The starting design is an 81-residue helical minibinder aimed at an MmcQ/YjbR family DNA-binding protein from Bacteroidales.

Target: MVIFTESLNIEEVRDYCLAKPFVTEDMPFGDGYVTFRIAGKIFCCLPLARGRIVQLKWNPDEFDDVVETYSYVCQAWHWHKRHMIQFDFDESPIPDSVVQMLIDRSYQYVKGRLTKRQKAELGL

Starting design: GEEEEEEVEELVNELEDEISELLFASRVEITRKMALNPGKARRALARLDRIRDRLTGRDVAKLKAAKAALQKLLAEVEAIQ

Predicted structure:
Amino acid sequence: MVIFTESLNIEEVRDYCLAKPFVTEDMPFGDGYVTFRIAGKIFCCLPLARGRIVQLKWNPDEFDDVVETYSYVCQAWHWHKRHMIQFDFDESPIPDSVVQMLIDRSYQYVKGRLTKRQKAELGL
Amino acid sequence: GEEEEEEVEELVNELEDEISELLFASRVEITRKMALNPGKARRALARLDRIRDRLTGRDVAKLKAAKAALQKLLAEVEAIQ
């Protein structure tokens, strides 16, 4: 049996993130680890050196729901439990619409946590 | 008043987000065997202590969880060194 890695690839995830308003890209941890931010706050990371993984900042109050709903979603790899999720394209196929929805929810969560001043500066 | 409550809420959110990014960044730095700087974690703990008296109910719980996570990070950094 061939292991399928999904229809969206990491480059398409990158493009999807960059198409969102006010998003910037940087590599604060060196080559092979890309971060996407809105107003300086991380919402998505691509640890390219480790594989085909997407890491998304997440509302901790919604963590149990998302991991119960999607078997391929789990806690991201850090000590601040419930605050970041991840999925791995090499682990299972993931529908394009689910990938985009997860990225959208992450982006909206971080955007909603911006201060009044930050929102005003962006025209929000 | 309402303005003070909004100021504290924004302060709590900003500190929580700062700590979350610090925890995430430190984990990546450990994994990639980059130079570690425990000073950032210690300063974040000090800031949590200074703001503690301005916190209410749910904000206390949020920052208690963040503090516990920073303490675990420091323990792991010390174990590596």

The binder lies against the target mainly through helix 1. Its acidic residues E14, E16, D17 and E21 form salt bridges among the target's R37, K41 and R113. Further along, its F24, R27 and V28 meet an aromatic patch that includes the target's F29, Y33, H78 and W79.

Every structure and outcome here is a model's prediction, not a laboratory measurement. Each design mutates the best binder so far, the incumbent, and is compared with it.

## Position 17

What does D17E do to a helix 1 aspartate that forms salt bridges with the target's K41 and R113? The design ranks lower and cannot be placed reliably on the target. The charge is unchanged, so the extra methylene probably puts the carboxylate in a poorer position between its partners.

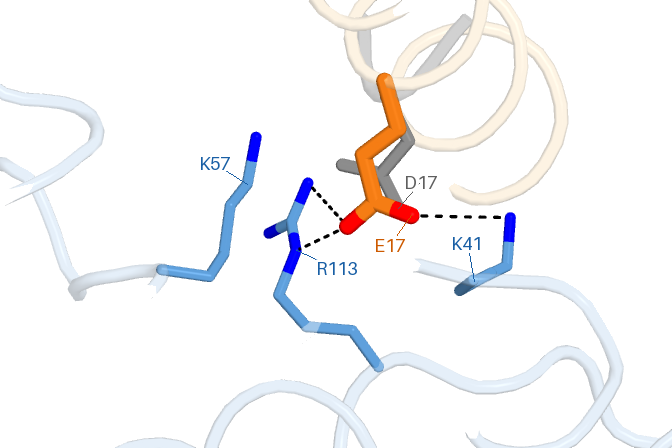
D17E beside the target's K41, K57 and R113, with the old side chain gray, the new one orange and target residues blue. Here and below, any dashes link polar atoms that lie close in one sampled model; a bond that most other predictions lack is treated as absent in the text.

## Position 31

How does T31A fare, where the helix 1 threonine only grazes the target's R50 and W77? It underperforms in silico, and its placement is uncertain. Such faint contacts explain little, though threonine's hydroxyl or shape may support the end of the helix.

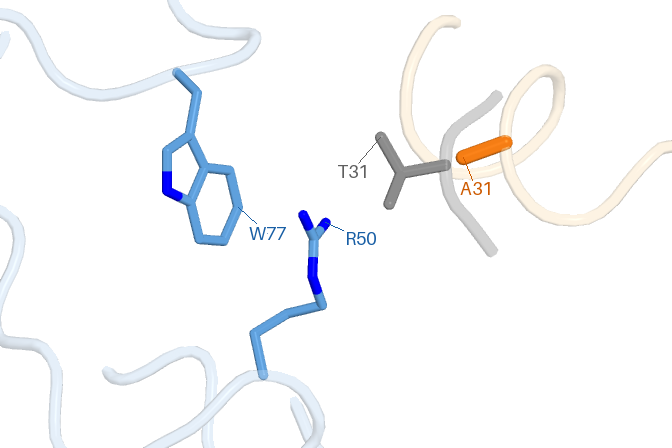
T31A with the target's R50 and W77.

## Position 29

What follows from E29Q, which neutralizes a helix 1 glutamate resting against the target's F29? Predicted affinity increases, and this design becomes the incumbent. Q29 makes no lasting target contact, and the binder's M34 also leaves the target's F29. The contacts do not explain the gain, but shedding a charge beside an aromatic ring may help.

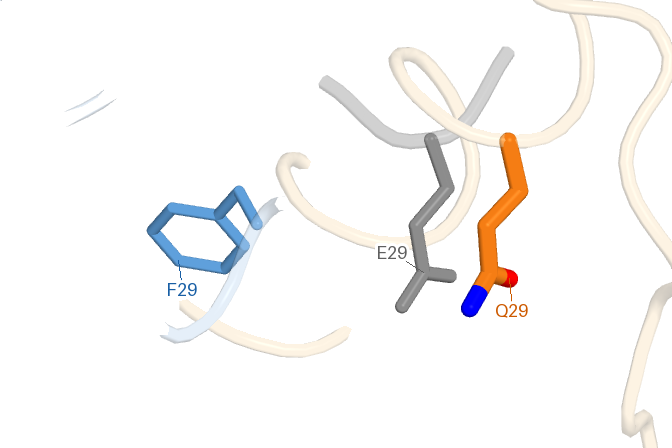
E29Q with the target's F29.

## Position 20

In the incumbent, S20 on helix 1 only brushes the target's K57, W79, H80 and H83, so what does S20D do? The modelled interface improves, and the mutation is kept. D20 forms a salt bridge with the target's K57 and both hydrogen-bonds to and packs against its H83. The binder's E21 also gains contact with the target's F29. A short acidic side chain seems well matched to this lysine and histidine.

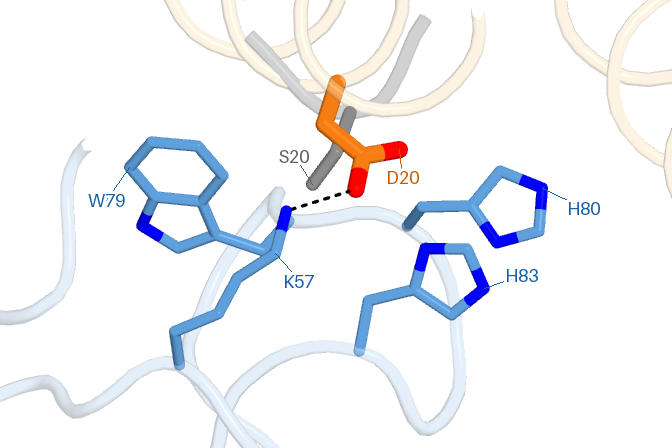
S20D with the target's K57, W79, H80 and H83.

## Position 42

Does R42K matter, at a helix 2 position with no stable target contact? The ranking is about the same, and the incumbent stays. Lysine keeps the positive charge and likewise stays clear of the target.

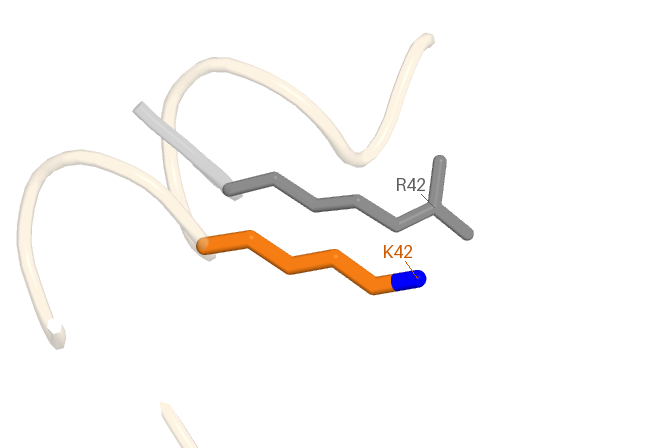
R42K, with no target residue close enough to draw.

## Position 20 again

What happens when D20A replaces the aspartate that engages the target's K57 and H83? Predicted affinity decreases. Alanine only skims the target's W79, H80 and H83, and among other shifts the binder's N13 loses a hydrogen bond to the target's R113. With serine and alanine both behind aspartate, the carboxylate is the likely source of the advantage.

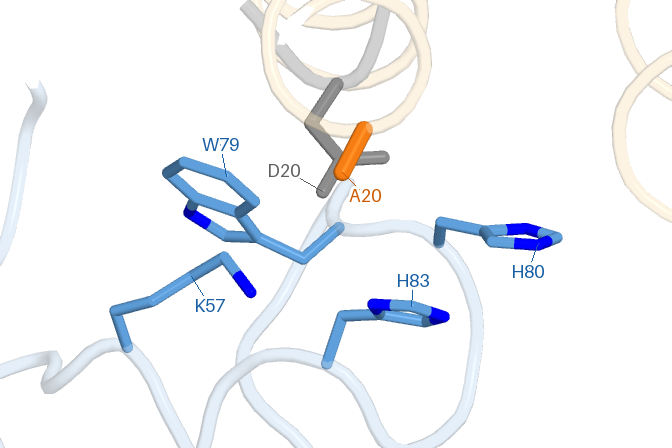
D20A with the target's K57, W79, H80 and H83.

## Position 31 again

T31 now lightly touches the target's H78, so how does the larger, nonpolar T31I compare? It ranks far lower, with no dependable binding pose. A smaller and a larger replacement have both lost ground, and both lack the hydroxyl, so that group or threonine's particular size may matter.

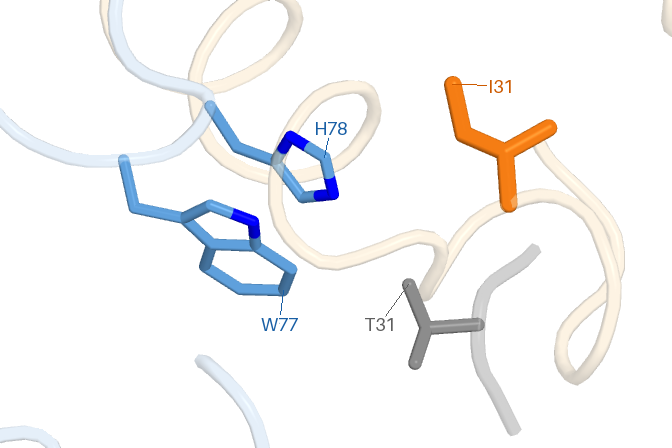
T31I laid onto the earlier design's pose, with the target's W77 and H78.

## Position 62

What comes of K62R, on a helix 3 lysine that sits near the target's similarly charged R113? The design outperforms the incumbent in silico and replaces it. R62 remains close to the same positive charge and gains no evident partner, so the contacts leave this result unexplained.

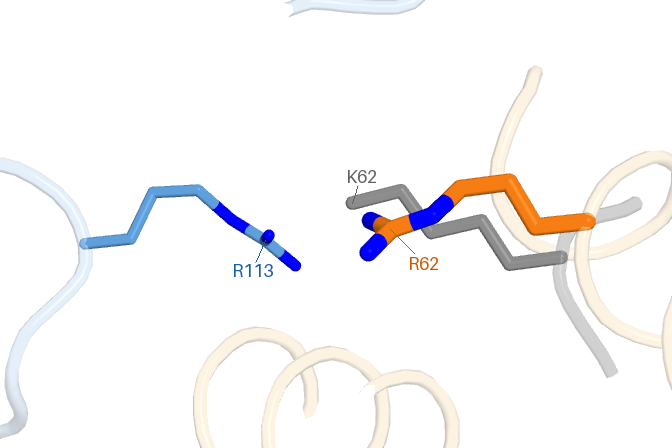
K62R with the target's R113.

## Position 33

How does K33A affect a binder loop residue with no persistent target contact? Predicted affinity decreases sharply, and the model finds no reliable placement. No direct contact accounts for this, but the lysine may help shape the loop after helix 1 or contribute through its charge.

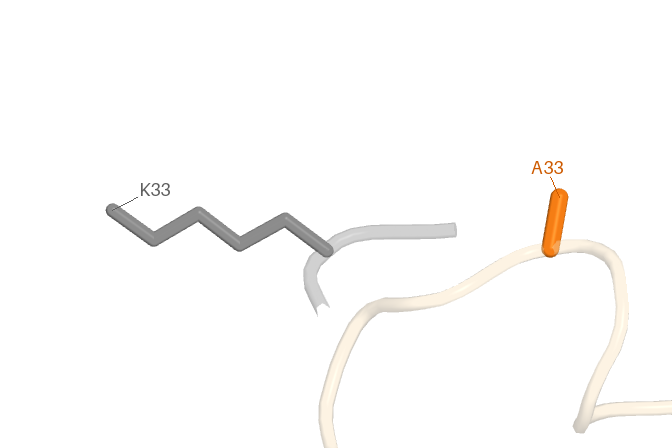
K33A laid onto the earlier design's pose, with no target residue close enough to draw.

## Position 16

E16 on helix 1 leans on the target's H83 and forms a salt bridge with its R113, so what does E16Q bring? The modelled interface deteriorates greatly, leaving the pose in doubt. Glutamine has nearly the same shape but no charge, which points to the salt bridge as the important feature.

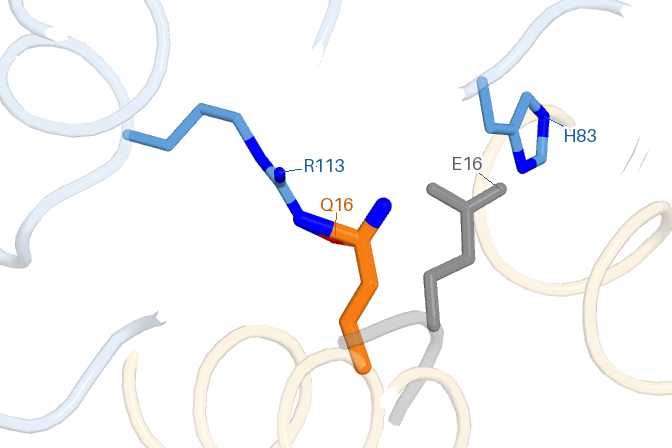
E16Q with the target's H83 and R113.

## Position 48

What is the effect of L48M, on a helix 2 leucine that does not engage the target? Predicted affinity is essentially unchanged, and the mutation is not kept. Methionine also stays out of the interface, although the binder's F24 gains contact with the target's C45. One hydrophobic side chain apparently stands in for the other.

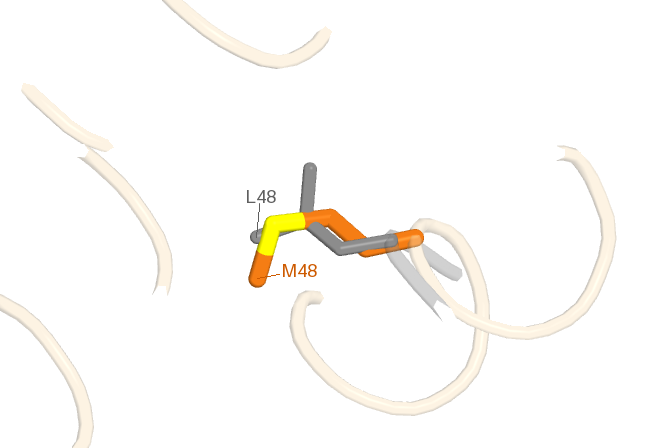
L48M, with no target residue close enough to draw.

## Position 71

Does Q71E, adding a charge at a helix 3 position without steady target contact, change anything? The design ranks level with the incumbent, which remains. E71 finds no target partner, so its charge probably has little to act on.

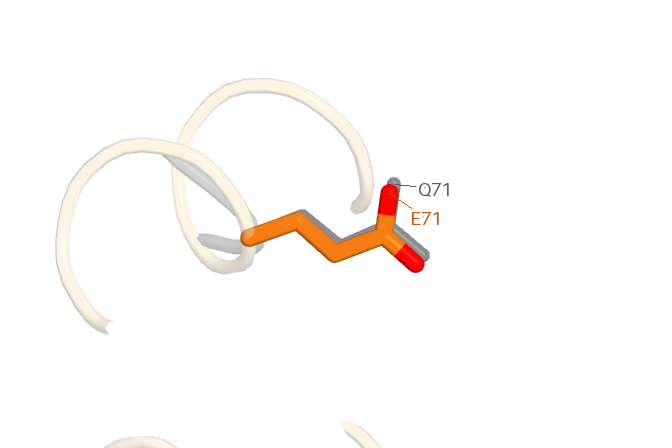
Q71E, with no target residue close enough to draw.

## Positions 23, 24, 31 and 41

How does L23A/F24P/T31S/A41I fare? The binder's L23 packs against the target's H80, and F24 nestles among the target's F29, Y33, W77, H78 and W79. T31 grazes the target's H78, while A41 on helix 2 has no lasting contact.

The design underperforms by a wide margin in silico. P24 loses the target's Y33 and W77, A23 only brushes its H78, and neither S31 nor I41 engages it. The binder's D20 also loses contact with the target's W79. Trading an aromatic ring for a helix-disrupting proline is a plausible cause, but the mutations cannot be separated.

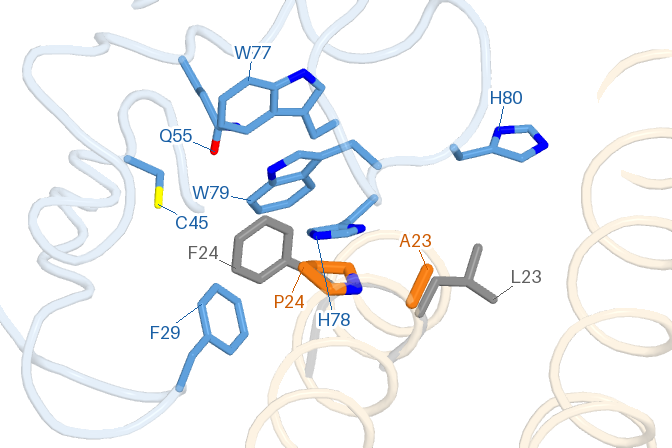
F24P and L23A with the target's F29, C45, Q55, W77, H78, W79 and H80.

## Position 6

What does E6Q do, given that this helix 1 glutamate now has only marginal contact with the target's K116? The ranking holds steady, so the incumbent is retained. Q6 touches that lysine just as lightly, suggesting the charge contributes little here.

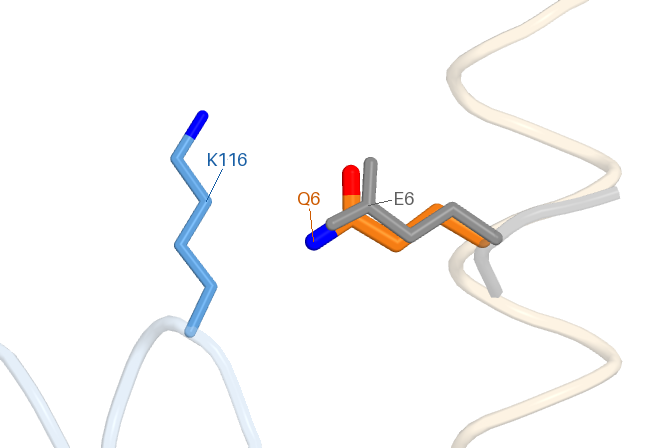
E6Q with the target's K116.

## Positions 6, 55, 65 and 72

What about E6Q/L55V/A65E/K72E? The binder's E6 grazes the target's K116, and A65 on helix 3 grazes its H80. Neither L55, in a loop, nor K72, on helix 3, holds a target contact.

This design ranks higher, and all four mutations are carried forward. Their own contacts are much as before. Elsewhere, the binder's F24 gains the target's C45, while its R27 and R32 add hydrogen bonds to the backbone of the target's H78 and F29, respectively. The benefit may be indirect, through helix packing or a more negative charge facing a basic site. E6Q alone was neutral, and no single mutation can take the credit.

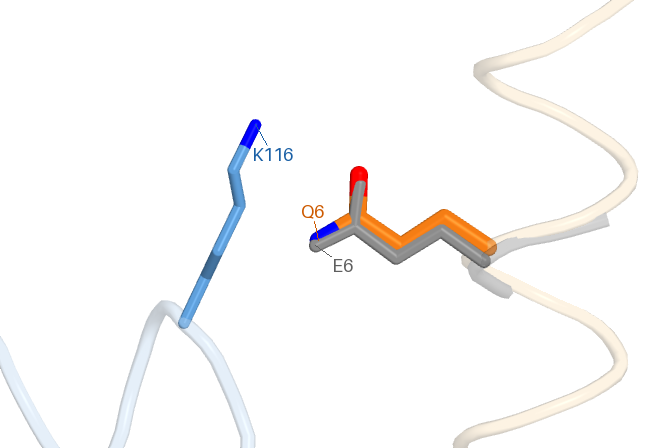
E6Q with the target's K116.

## Positions 6, 14, 21 and 24

What results from Q6K/E14Y/E21I/F24A, all on helix 1? Q6 skims the target's K116, E14 and E21 form salt bridges with the target's K41 and R37, respectively, and F24 sits in the aromatic patch.

Predicted affinity decreases steeply. Both salt bridges vanish: Y14 only brushes the target's K41, though I21 still packs against its I42. A24 retains just the target's F29 and W79, and K6 has no stable contact. Lost charge pairing and lost aromatic packing probably both contribute, in unknown shares.

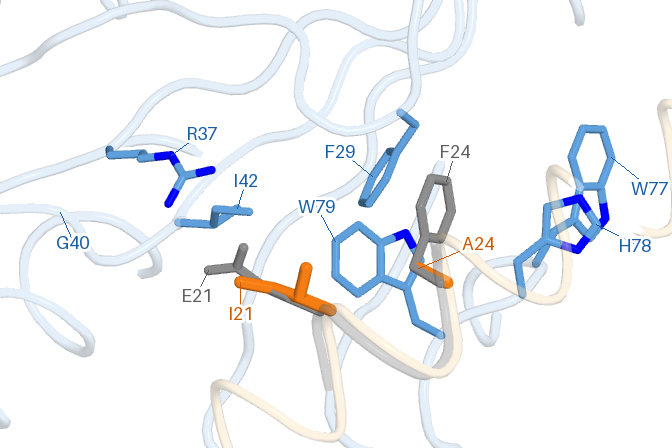
F24A and E21I with the target's F29, R37, G40, I42, W77, H78 and W79.

## Positions 20, 24, 32 and 62

How does D20G/F24Y/R32E/R62P compare? The binder's D20 engages the target's K57, W79 and H83, and F24 occupies the aromatic patch. R32 hydrogen-bonds to the backbone of the target's F29 and D31, and R62 lies near the target's R113.

The modelled interface deteriorates markedly, and the incumbent stands. G20 loses the salt bridge and hydrogen bond, and E32 loses the backbone hydrogen bonds. Y24 keeps most of the packing and adds a hydrogen bond to the target's Q55, while P62 meets the target's H83. The lost polar contacts, and glycine and proline inside helices, may outweigh these gains. Tyrosine cannot be judged separately.

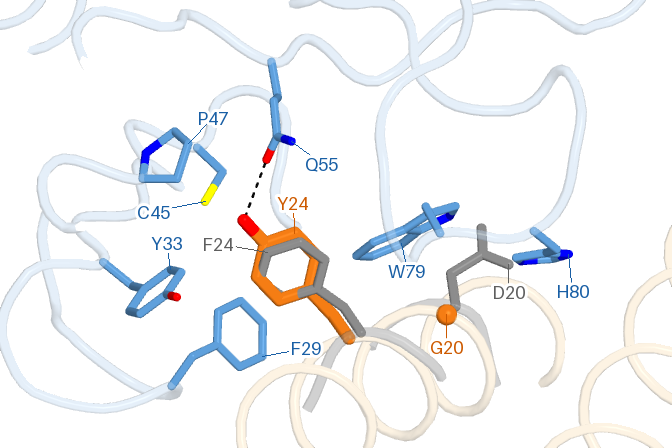
F24Y and D20G with the target's F29, Y33, C45, P47, Q55, W79 and H80.

## What the target wants

The best design carries E6Q/S20D/E29Q/L55V/K62R/A65E/K72E. It ranks far higher than the start, and its interface is predicted with confidence.

Final design: GEEEEQEVEELVNELEDEIDELLFASRVQITRKMALNPGKARRALARLDRIRDRVTGRDVARLKEAKAALQELLAEVEAIQ

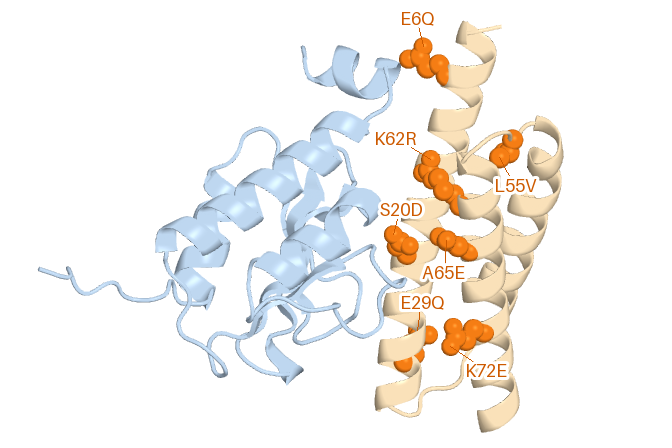
The final complex, with the target pale blue, the binder pale orange and side chains that differ from the start as orange spheres.

The predictions favor an acidic face on helix 1 against the target's basic residues. The clearest preferences are glutamate at binder position 16 for the target's R113, aspartate at 17 for its K41, K57 and R113, and aspartate at 20 for its K57 and H83. The binder's E14 and E21 extend this face to the target's K41 and R37, though they were changed only in combination.

Beside that face, the favored design sets F24 into the target's aromatic patch, flanked by L23, A25 and V28, with R27 and R32 hydrogen-bonding to target backbone. Support for these comes from contacts and, for some, from grouped mutations. The predictions also prefer Q29, T31, K33 and R62 in the binder, for reasons the contacts do not reveal, while the single swaps at 6, 42, 48 and 71 make little difference.

They argue against removing the charge at binder position 16 or 20, lengthening the side chain at 17 and, less certainly, losing the ring at 24 or putting proline or glycine into the contacting helices.